The binder covers a broad surface of its target, a gingipain domain-containing protein: exposed strand edges, the largely hydrophobic helix faces beside them, and the surrounding loops. All structures and effects described here come from computation, not from laboratory measurement.

Target sequence: MHGSEETKYWYGQKGGNYPVAFSPENLNDVNCSNAVIFSEACYGANIINKNISEAISLKFLERKAICVVASTKIAYGPSEPPSTDADLLGKLFFEEIINKESFGIALMKAKQNFVVESSKKGYLDSTEKKTLIEFVLYGDPDLTI

Starting 68-residue minibinder: MEAELEDLPDGVKVAYVYAKNVEVTVVKDKDGNLFIEISPAENESKPSFSELEEEIFEAIAIAKKLFN

Computed backbone of the complex, before any changes:
Amino acid sequence: MHGSEETKYWYGQKGGNYPVAFSPENLNDVNCSNAVIFSEACYGANIINKNISEAISLKFLERKAICVVASTKIAYGPSEPPSTDADLLGKLFFEEIINKESFGIALMKAKQNFVVESSKKGYLDSTEKKTLIEFVLYGDPDLTI
Amino acid sequence: MEAELEDLPDGVKVAYVYAKNVEVTVVKDKDGNLFIEISPAENESKPSFSELEEEIFEAIAIAKKLFN
Repeated sequence: MHGSEETKYWYGQKGGNYPVAFSPENLNDVNCSNAVIFSEACYGANIINKNISEAISLKFLERKAICVVASTKIAYGPSEPPSTDADLLGKLFFEEIINKESFGIALMKAKQNFVVESSKKGYLDSTEKKTLIEFVLYGDPDLTI
Repeated sequence: MEAELEDLPDGVKVAYVYAKNVEVTVVKDKDGNLFIEISPAENESKPSFSELEEEIFEAIAIAKKLFN
């Protein structure tokens, strides 16, 4: 109980706020070397939504990210912001990552722990089942940070 | 876009970057490992691929500048 939520979101006072102007020229210089990404941003209402998520994930790999776990949506109605279910899965994933699990095992354990937490009410609902199947790992699952 | 920087114990830095279509959280630990979480922004929007790509990678660039 302790630590899972707190470990990912360390307690601390808010630091300084830095309003920064958006600048498109920075786009070409972004190196994501060895970054581990969890992406809930899944937009669109059709097969392009899955293609958009995959394209973004491949852009991370091009920029040297070591692991991307991203939501995919397959051809159905307009997408909405992910539920707290996706936030929970992401927290569980990063907890395993910082404990040095391989990326594949980290995702597997995150999904197992998600089921344990979500099924305390006696069943998994349709949104929880969708969350379990819609996140895909890009990269070598045997690597660690 | 707007950003917040937090300095946490053990040399960890966290940047929260708020863009039109996404919220990007970048964590840099003491060893230099980078952990990035991407979430939809609270407003209702349907961004194009180009808008997402620009916002996501600009947000990461901003975070990295703030860490330095």

Each variant is made from the working design, the best so far, and compared with it. Residues belong to the binder unless identified as the target's.

## Variant 1

The substitutions are p.Pro9Thr and p.Leu34Val. Loop residue Pro9 grazes target Tyr11, while Leu34, in strand 4, rests on target Ala35 and pairs its backbone with target Val36. The combination is predicted to weaken binding. Val34 keeps both contacts, but strand 1 loses links to target Val20 and Lys14, perhaps because the proline restrained the chain.

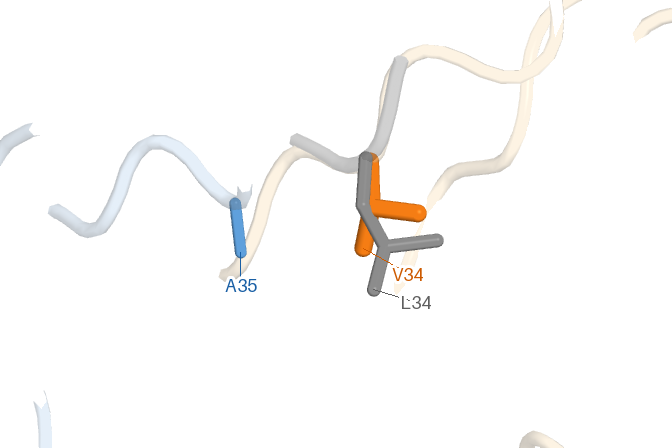
The p.Leu34Val site beside target Ala35, with the old side chain gray, the new one orange and the target blue. Each close-up shows one of several predicted models, with close polar atoms joined by dashes; only those that persist from model to model count as bonds in the text.

## Variant 2

Here p.Leu34Val joins p.Asp29Thr, p.Ile62Leu and p.Lys64Tyr. Asp29 has no lasting contact; in the helix, Ile62 meets target Val20 and Lys64 hydrogen-bonds to the backbone of target Asn31. Predicted binding is essentially unchanged. Those contacts survive and Leu62 adds target Phe22, suggesting tolerance of these replacements.

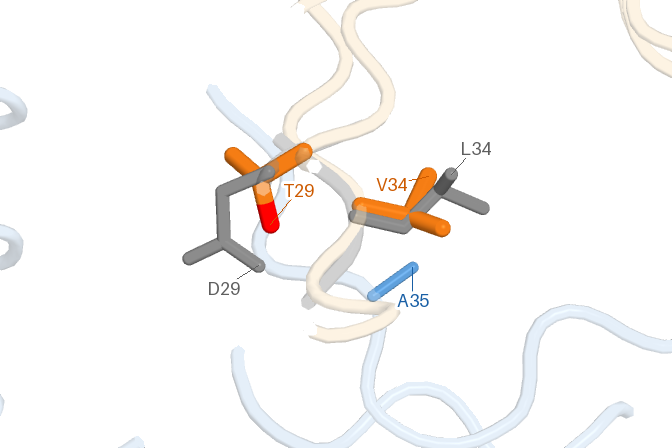
The p.Leu34Val and p.Asp29Thr sites, with target Ala35.

## Variant 3

This variant combines p.Glu2Lys, p.Leu34Gln, p.Phe49Thr and p.Phe57Tyr. Glu2 brushes target Tyr18 and Leu34 meets target Ala35. In the helix, Phe49 covers target Ile52, Ala55, Ile56 and Lys59, and Phe57 covers target Val30, Cys32, Lys59, Phe60 and Arg63. The set is predicted to weaken binding greatly. No reliable arrangement emerges, so new contacts are unknown; added polarity against hydrophobic patches is a plausible cause.

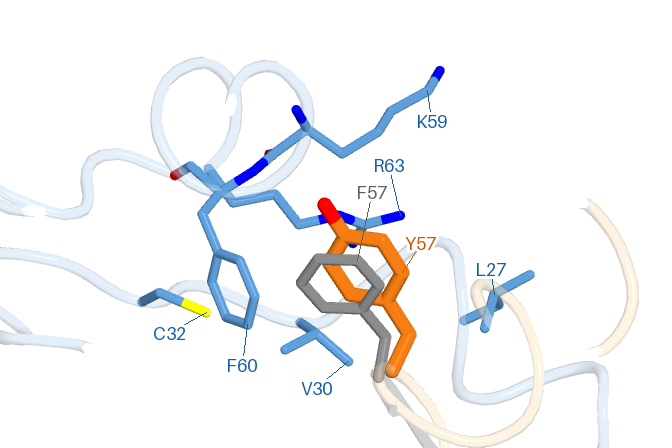
The p.Phe57Tyr substitution overlaid on the earlier pose, among target Leu27, Val30, Cys32, Lys59, Phe60 and Arg63.

## Variant 4

Next come p.Asn21Tyr, p.Ile38Thr, p.Ile56Asp and p.Glu58Tyr. Asn21 lacks a stable partner, both isoleucines lean on target Phe60, and Glu58 hydrogen-bonds to target Ser23 and Asn26. Binding is predicted to weaken sharply, and the binder cannot be placed with confidence. Burying a hydroxyl and a charge against an aromatic ring is probably costly, though no substitution is isolated.

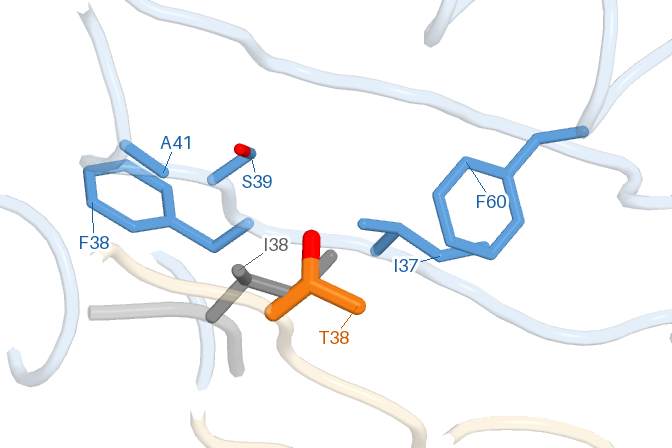
The p.Ile38Thr substitution overlaid on the earlier pose, near target Ile37, Ser39 and Phe60.

## Variant 5

Both p.Asp7Lys, in strand 1, and p.Ser48Thr, in a loop, replace residues without persistent target contacts. Together they are predicted to strengthen binding, and both enter the working design. Neither new residue engages the target, and strand 1 loses links to target Lys14 and Gly16, so the contacts do not explain the gain.

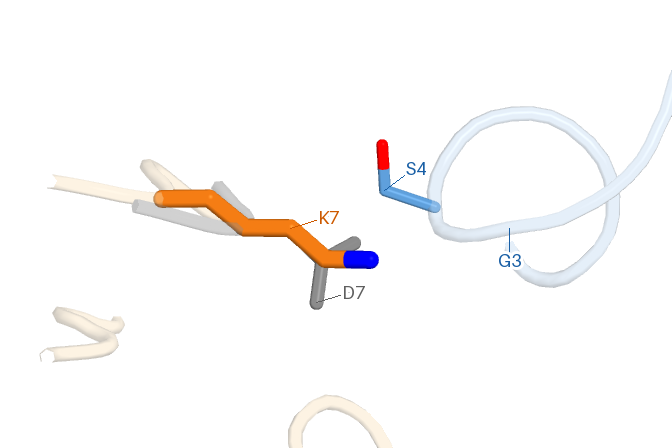
The p.Asp7Lys site, with target Gly3 and Ser4.

## Variant 6

Strand 4 receives p.Phe35Leu, p.Glu37Arg and p.Ser39Arg, and a loop receives p.Ser45Glu. Phe35 lies against target Phe94, Ile97, Ile98 and Ile145. Glu37 and Ser39 sit near the acidic target residues Glu40 and Asp87, and Ser45 grazes target Asn46. The group is predicted to strengthen binding, and all four are carried forward.

Arg37 forms a salt bridge with target Glu40 and hydrogen-bonds to the backbone of target Asp87, whose side chain pairs with Arg39. Leu35 meets target Trp10, Val36 and Phe94, while Glu45 skims target Ser79. Elsewhere, Asp31 pairs with target Lys100, Asn33 reaches target Ile145, and Ile38 meets target Ile37. Replacing charge repulsion with attraction is the likeliest benefit, although the contributions cannot be separated.

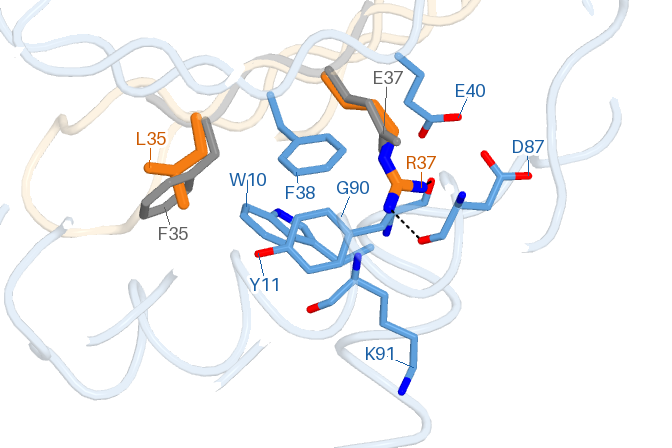
The p.Glu37Arg and p.Phe35Leu sites, with target Trp10, Phe38, Glu40 and Asp87.

## Variant 7

The substitution p.Arg37Lys changes the partner of target Glu40, and p.Glu42Pro changes a loop residue touching target Pro81. Predicted binding holds level, and neither is kept. Pro42 grazes target Pro82, while Lys37 bridges target Glu40 and Asp87, suggesting that either positive side chain can serve.

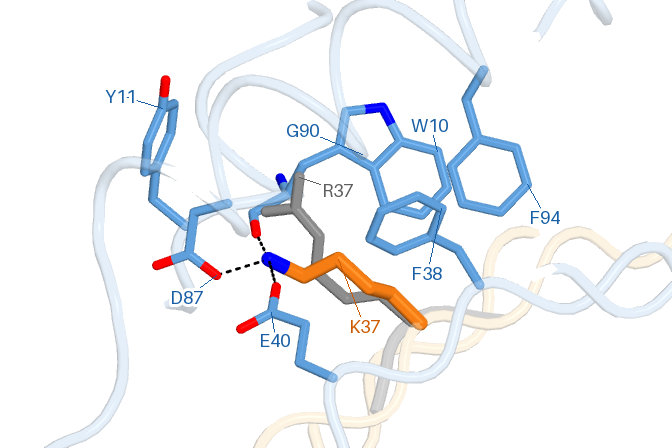
The p.Arg37Lys site, with target Trp10, Phe38, Glu40 and Asp87.

## Variant 8

This set comprises p.Leu5Val, p.Leu35Ala, p.Glu44Ile and p.Glu54Asp. Leu35 contacts target Trp10, Val36 and Phe94; the others touch the target lightly at most. A large weakening of binding is predicted. Although Ile44 gains target Tyr43, Ala35 loses target Val36, and the recently gained contacts of Asp31, Asn33 and Ile38 disappear. Alanine may underfill this hydrophobic site.

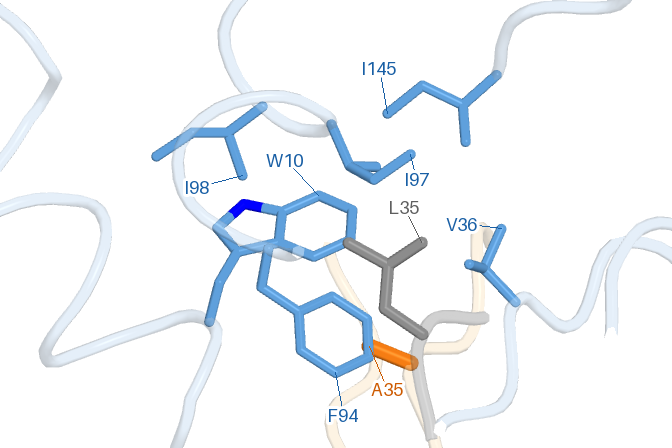
The p.Leu35Ala site, with target Trp10, Val36 and Phe94.

## Variant 9

The reversion p.Leu35Phe accompanies p.Glu2Lys, p.Leu5Ile and p.Glu53Gln. Leu35 occupies the site by target Phe94, Glu2 touches target Pro19, Leu5 has no stable partner, and helix residue Glu53 pairs with target Lys59. These changes are predicted to weaken binding greatly. Phe35 adds target Ile97 and Ile145, but neutral Gln53 cannot form the salt bridge, and Asp31 and Asn33 again lose their partners. Those losses may outweigh the extra packing.

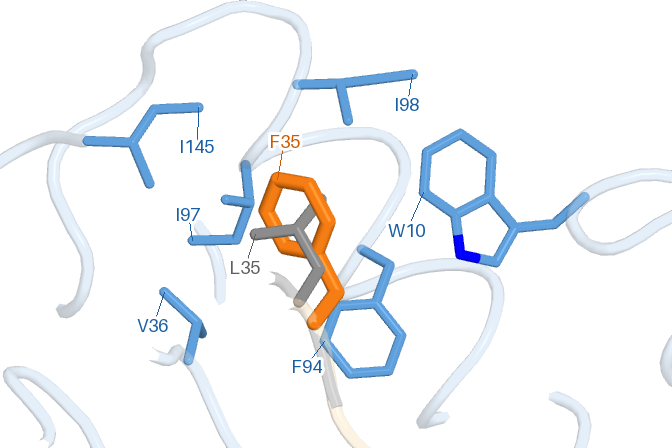
The p.Leu35Phe site, with target Trp10, Val36, Phe94, Ile97 and Ile145.

## Variant 10

With p.Glu2Arg and p.Lys46Ile, the affected contacts are Glu2 on target Pro19 and loop residue Lys46 on target Gly44 and Gly77. Little change in binding is predicted, so the working design stands. Arg2 makes only glancing contacts and Ile46 retains target Gly77, suggesting that neither original charge is essential.

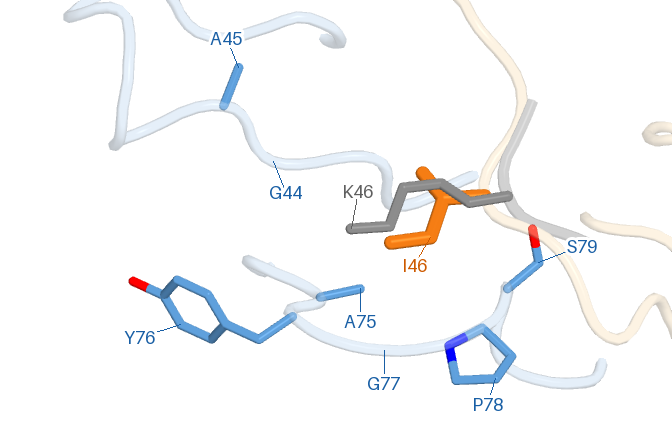
The p.Lys46Ile site, with target Gly44 and Gly77.

## Variant 11

The substitutions are p.Arg37Trp, p.Ala41Arg, p.Ile62Arg and p.Lys65Arg. Arg37 and Lys65 form salt bridges with target Glu40 and Glu25, respectively; Ile62 touches target Phe22, and Ala41 skims a target loop. The variant is predicted to weaken binding. Trp37 packs widely, reaching target Phe38 and Phe94, and hydrogen-bonds to target Glu40, but the new arginines find little to hold. Packing apparently fails to compensate for the lost charge pairs and helix contact.

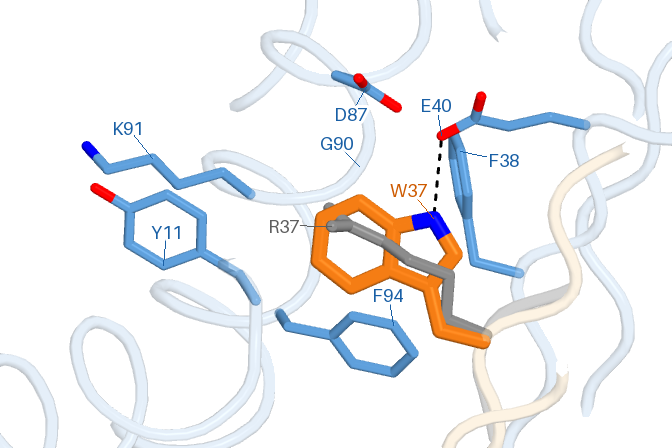
The p.Arg37Trp site, with target Phe38, Glu40, Asp87 and Phe94.

## Variant 12

Here p.Tyr16Arg is paired with p.Ile36Ser. Tyr16, in strand 2, brushes target Tyr9; Ile36 rests on target Ile37 and pairs its backbone with target Val36 and Phe38. Binding is predicted to weaken severely. Arg16 gains a hydrogen bond to the backbone of target Tyr9, and Ser36 keeps its backbone bonds, yet both Ser36 and Ile38 lack contact with target Ile37. Strand pairing probably needs hydrophobic support.

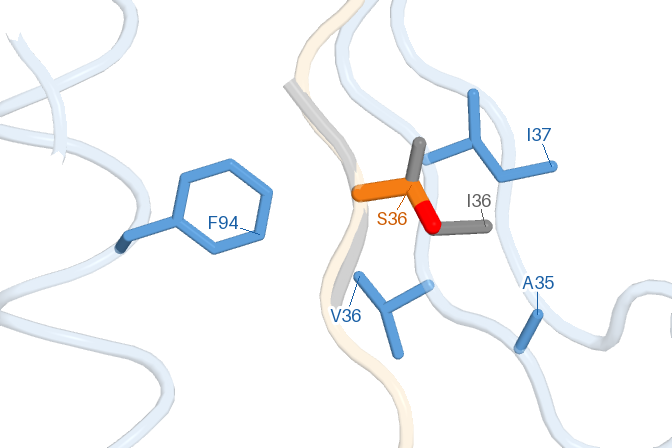
The p.Ile36Ser site, with target Ala35, Val36, Ile37 and Phe94.

## Variant 13

This variant carries p.Ala3Glu, p.Tyr16Met, p.Arg39Tyr and p.Ile60Leu. Ala3 and Tyr16 make marginal contacts, Arg39 pairs with target Asp87, and Ile60 sits on target Val30 and Phe60. The prediction is weaker binding. Tyr39 touches target Asp87 without a salt bridge, Leu60 loses target Val30, and the binder shifts to meet target Tyr76. Lost attraction and altered fit may both contribute.

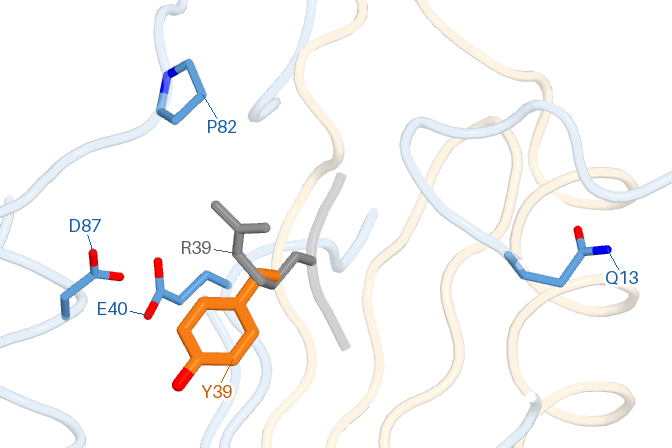
The p.Arg39Tyr site, with target Gln13, Glu40, Pro82 and Asp87.

## Variant 14

In p.Glu4Tyr and p.Phe57Ile, the outgoing residues touch target Gly16 and the patch around target Phe60, respectively. The pair is predicted to weaken binding. Tyr4 meets target Asn17, while Ile57 misses target Cys32 and Lys59, and the Glu53 salt bridge is lost. A smaller, branched side chain seems unable to span the patch as the ring does.

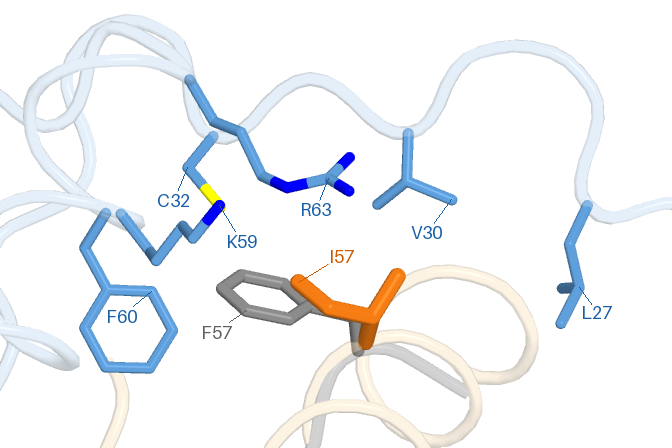
The p.Phe57Ile site, with target Val30, Cys32, Lys59, Phe60 and Arg63.

## Variant 15

The changes are p.Glu2Thr, beside target Pro19, and p.Phe49Tyr, where the ring covers target Ala55, Ile56 and Lys59. Predicted binding stays about the same, and neither is adopted. Thr2 preserves its contact, and Tyr49 trades target Lys59 for target Ile52. The site appears to accept a hydroxyl when the ring remains.

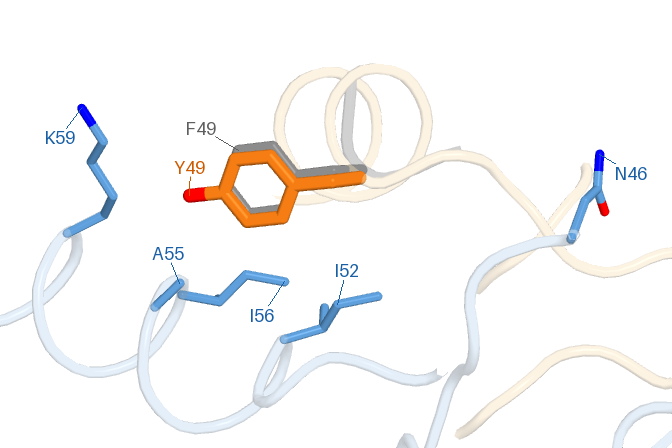
The p.Phe49Tyr site, with target Ile52, Ala55, Ile56 and Lys59.

## Variant 16

Two isoleucines change through p.Ile36Leu and p.Ile62Val; they rest on target Ile37 and Phe22, respectively. This is predicted to weaken binding. Both replacements keep their partners, although Phe49 loses target Lys59. The contacts offer little explanation, but side-chain shape may matter.

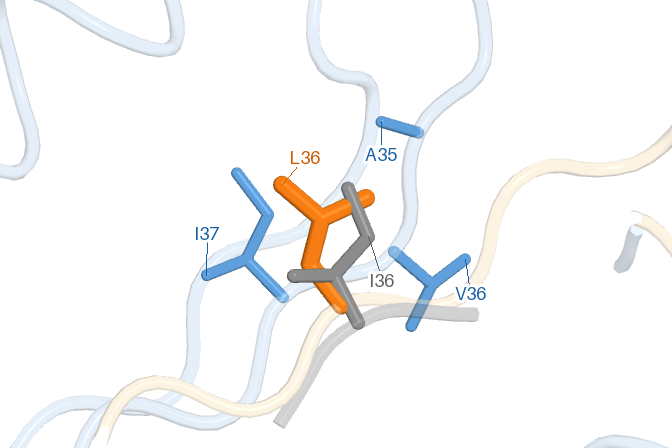
The p.Ile36Leu site, with target Ala35, Val36 and Ile37.

## Variant 17

This variant combines p.Val27Leu, p.Leu34Phe, p.Glu44Ile and p.Glu45Asp. Val27, in strand 3, touches target Trp10, Leu34 touches target Ala35, and the glutamates skim target Pro78 and Ser79. Binding is predicted to weaken. Leu27 adds target Tyr9, Phe34 adds a backbone bond to target Asn34, and Ile44 reaches target Tyr43. However, Asp31 and Asn33 lose their partners, perhaps because the bulkier neighbors displace that turn.

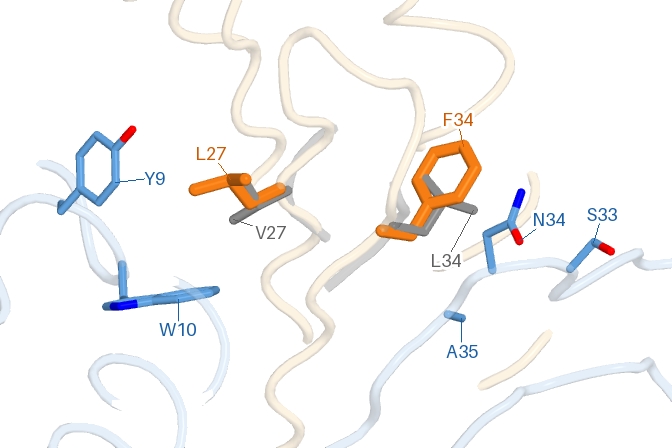
The p.Leu34Phe and p.Val27Leu sites, with target Tyr9, Trp10, Asn34 and Ala35.

## The resulting design

Variant 6 is the best overall and is predicted to bind more strongly than the starting design. It carries p.Asp7Lys, p.Phe35Leu, p.Glu37Arg, p.Ser39Arg, p.Ser45Glu and p.Ser48Thr.

Final sequence: MEAELEKLPDGVKVAYVYAKNVEVTVVKDKDGNLLIRIRPAENEEKPTFSELEEEIFEAIAIAKKLFN

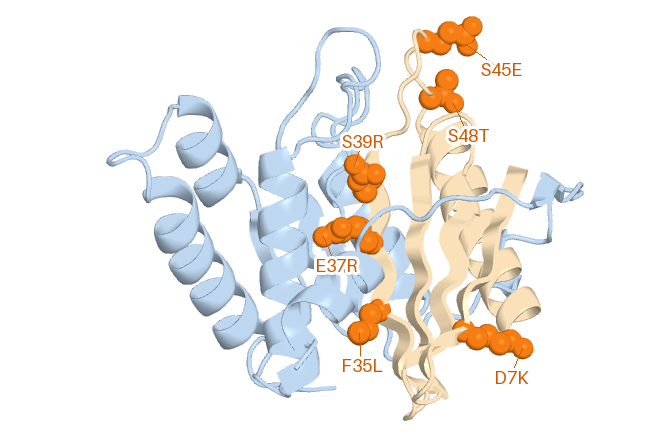
The final complex, with the target pale blue, the binder pale orange and the side chains that differ from the start as orange spheres.

The predictions favor a binder strand that pairs with the backbone of target Val36, Phe38 and Glu40, supported by leucine at binder position 35 and isoleucines at 36 and 38. Facing target Glu40 and Asp87, they favor positive charge: arginine or lysine at binder position 37 and arginine at 39. Along the binder's helix, they favor an aromatic ring at 49, Glu53 opposite target Lys59, and hydrophobic Ile56, Phe57 and Ile60 around target Phe60.

Because substitutions come in groups, these preferences remain inferences. They argue against polar or undersized residues at the hydrophobic sites, negative charge facing the acidic pair, and extra bulk gained at the expense of salt bridges.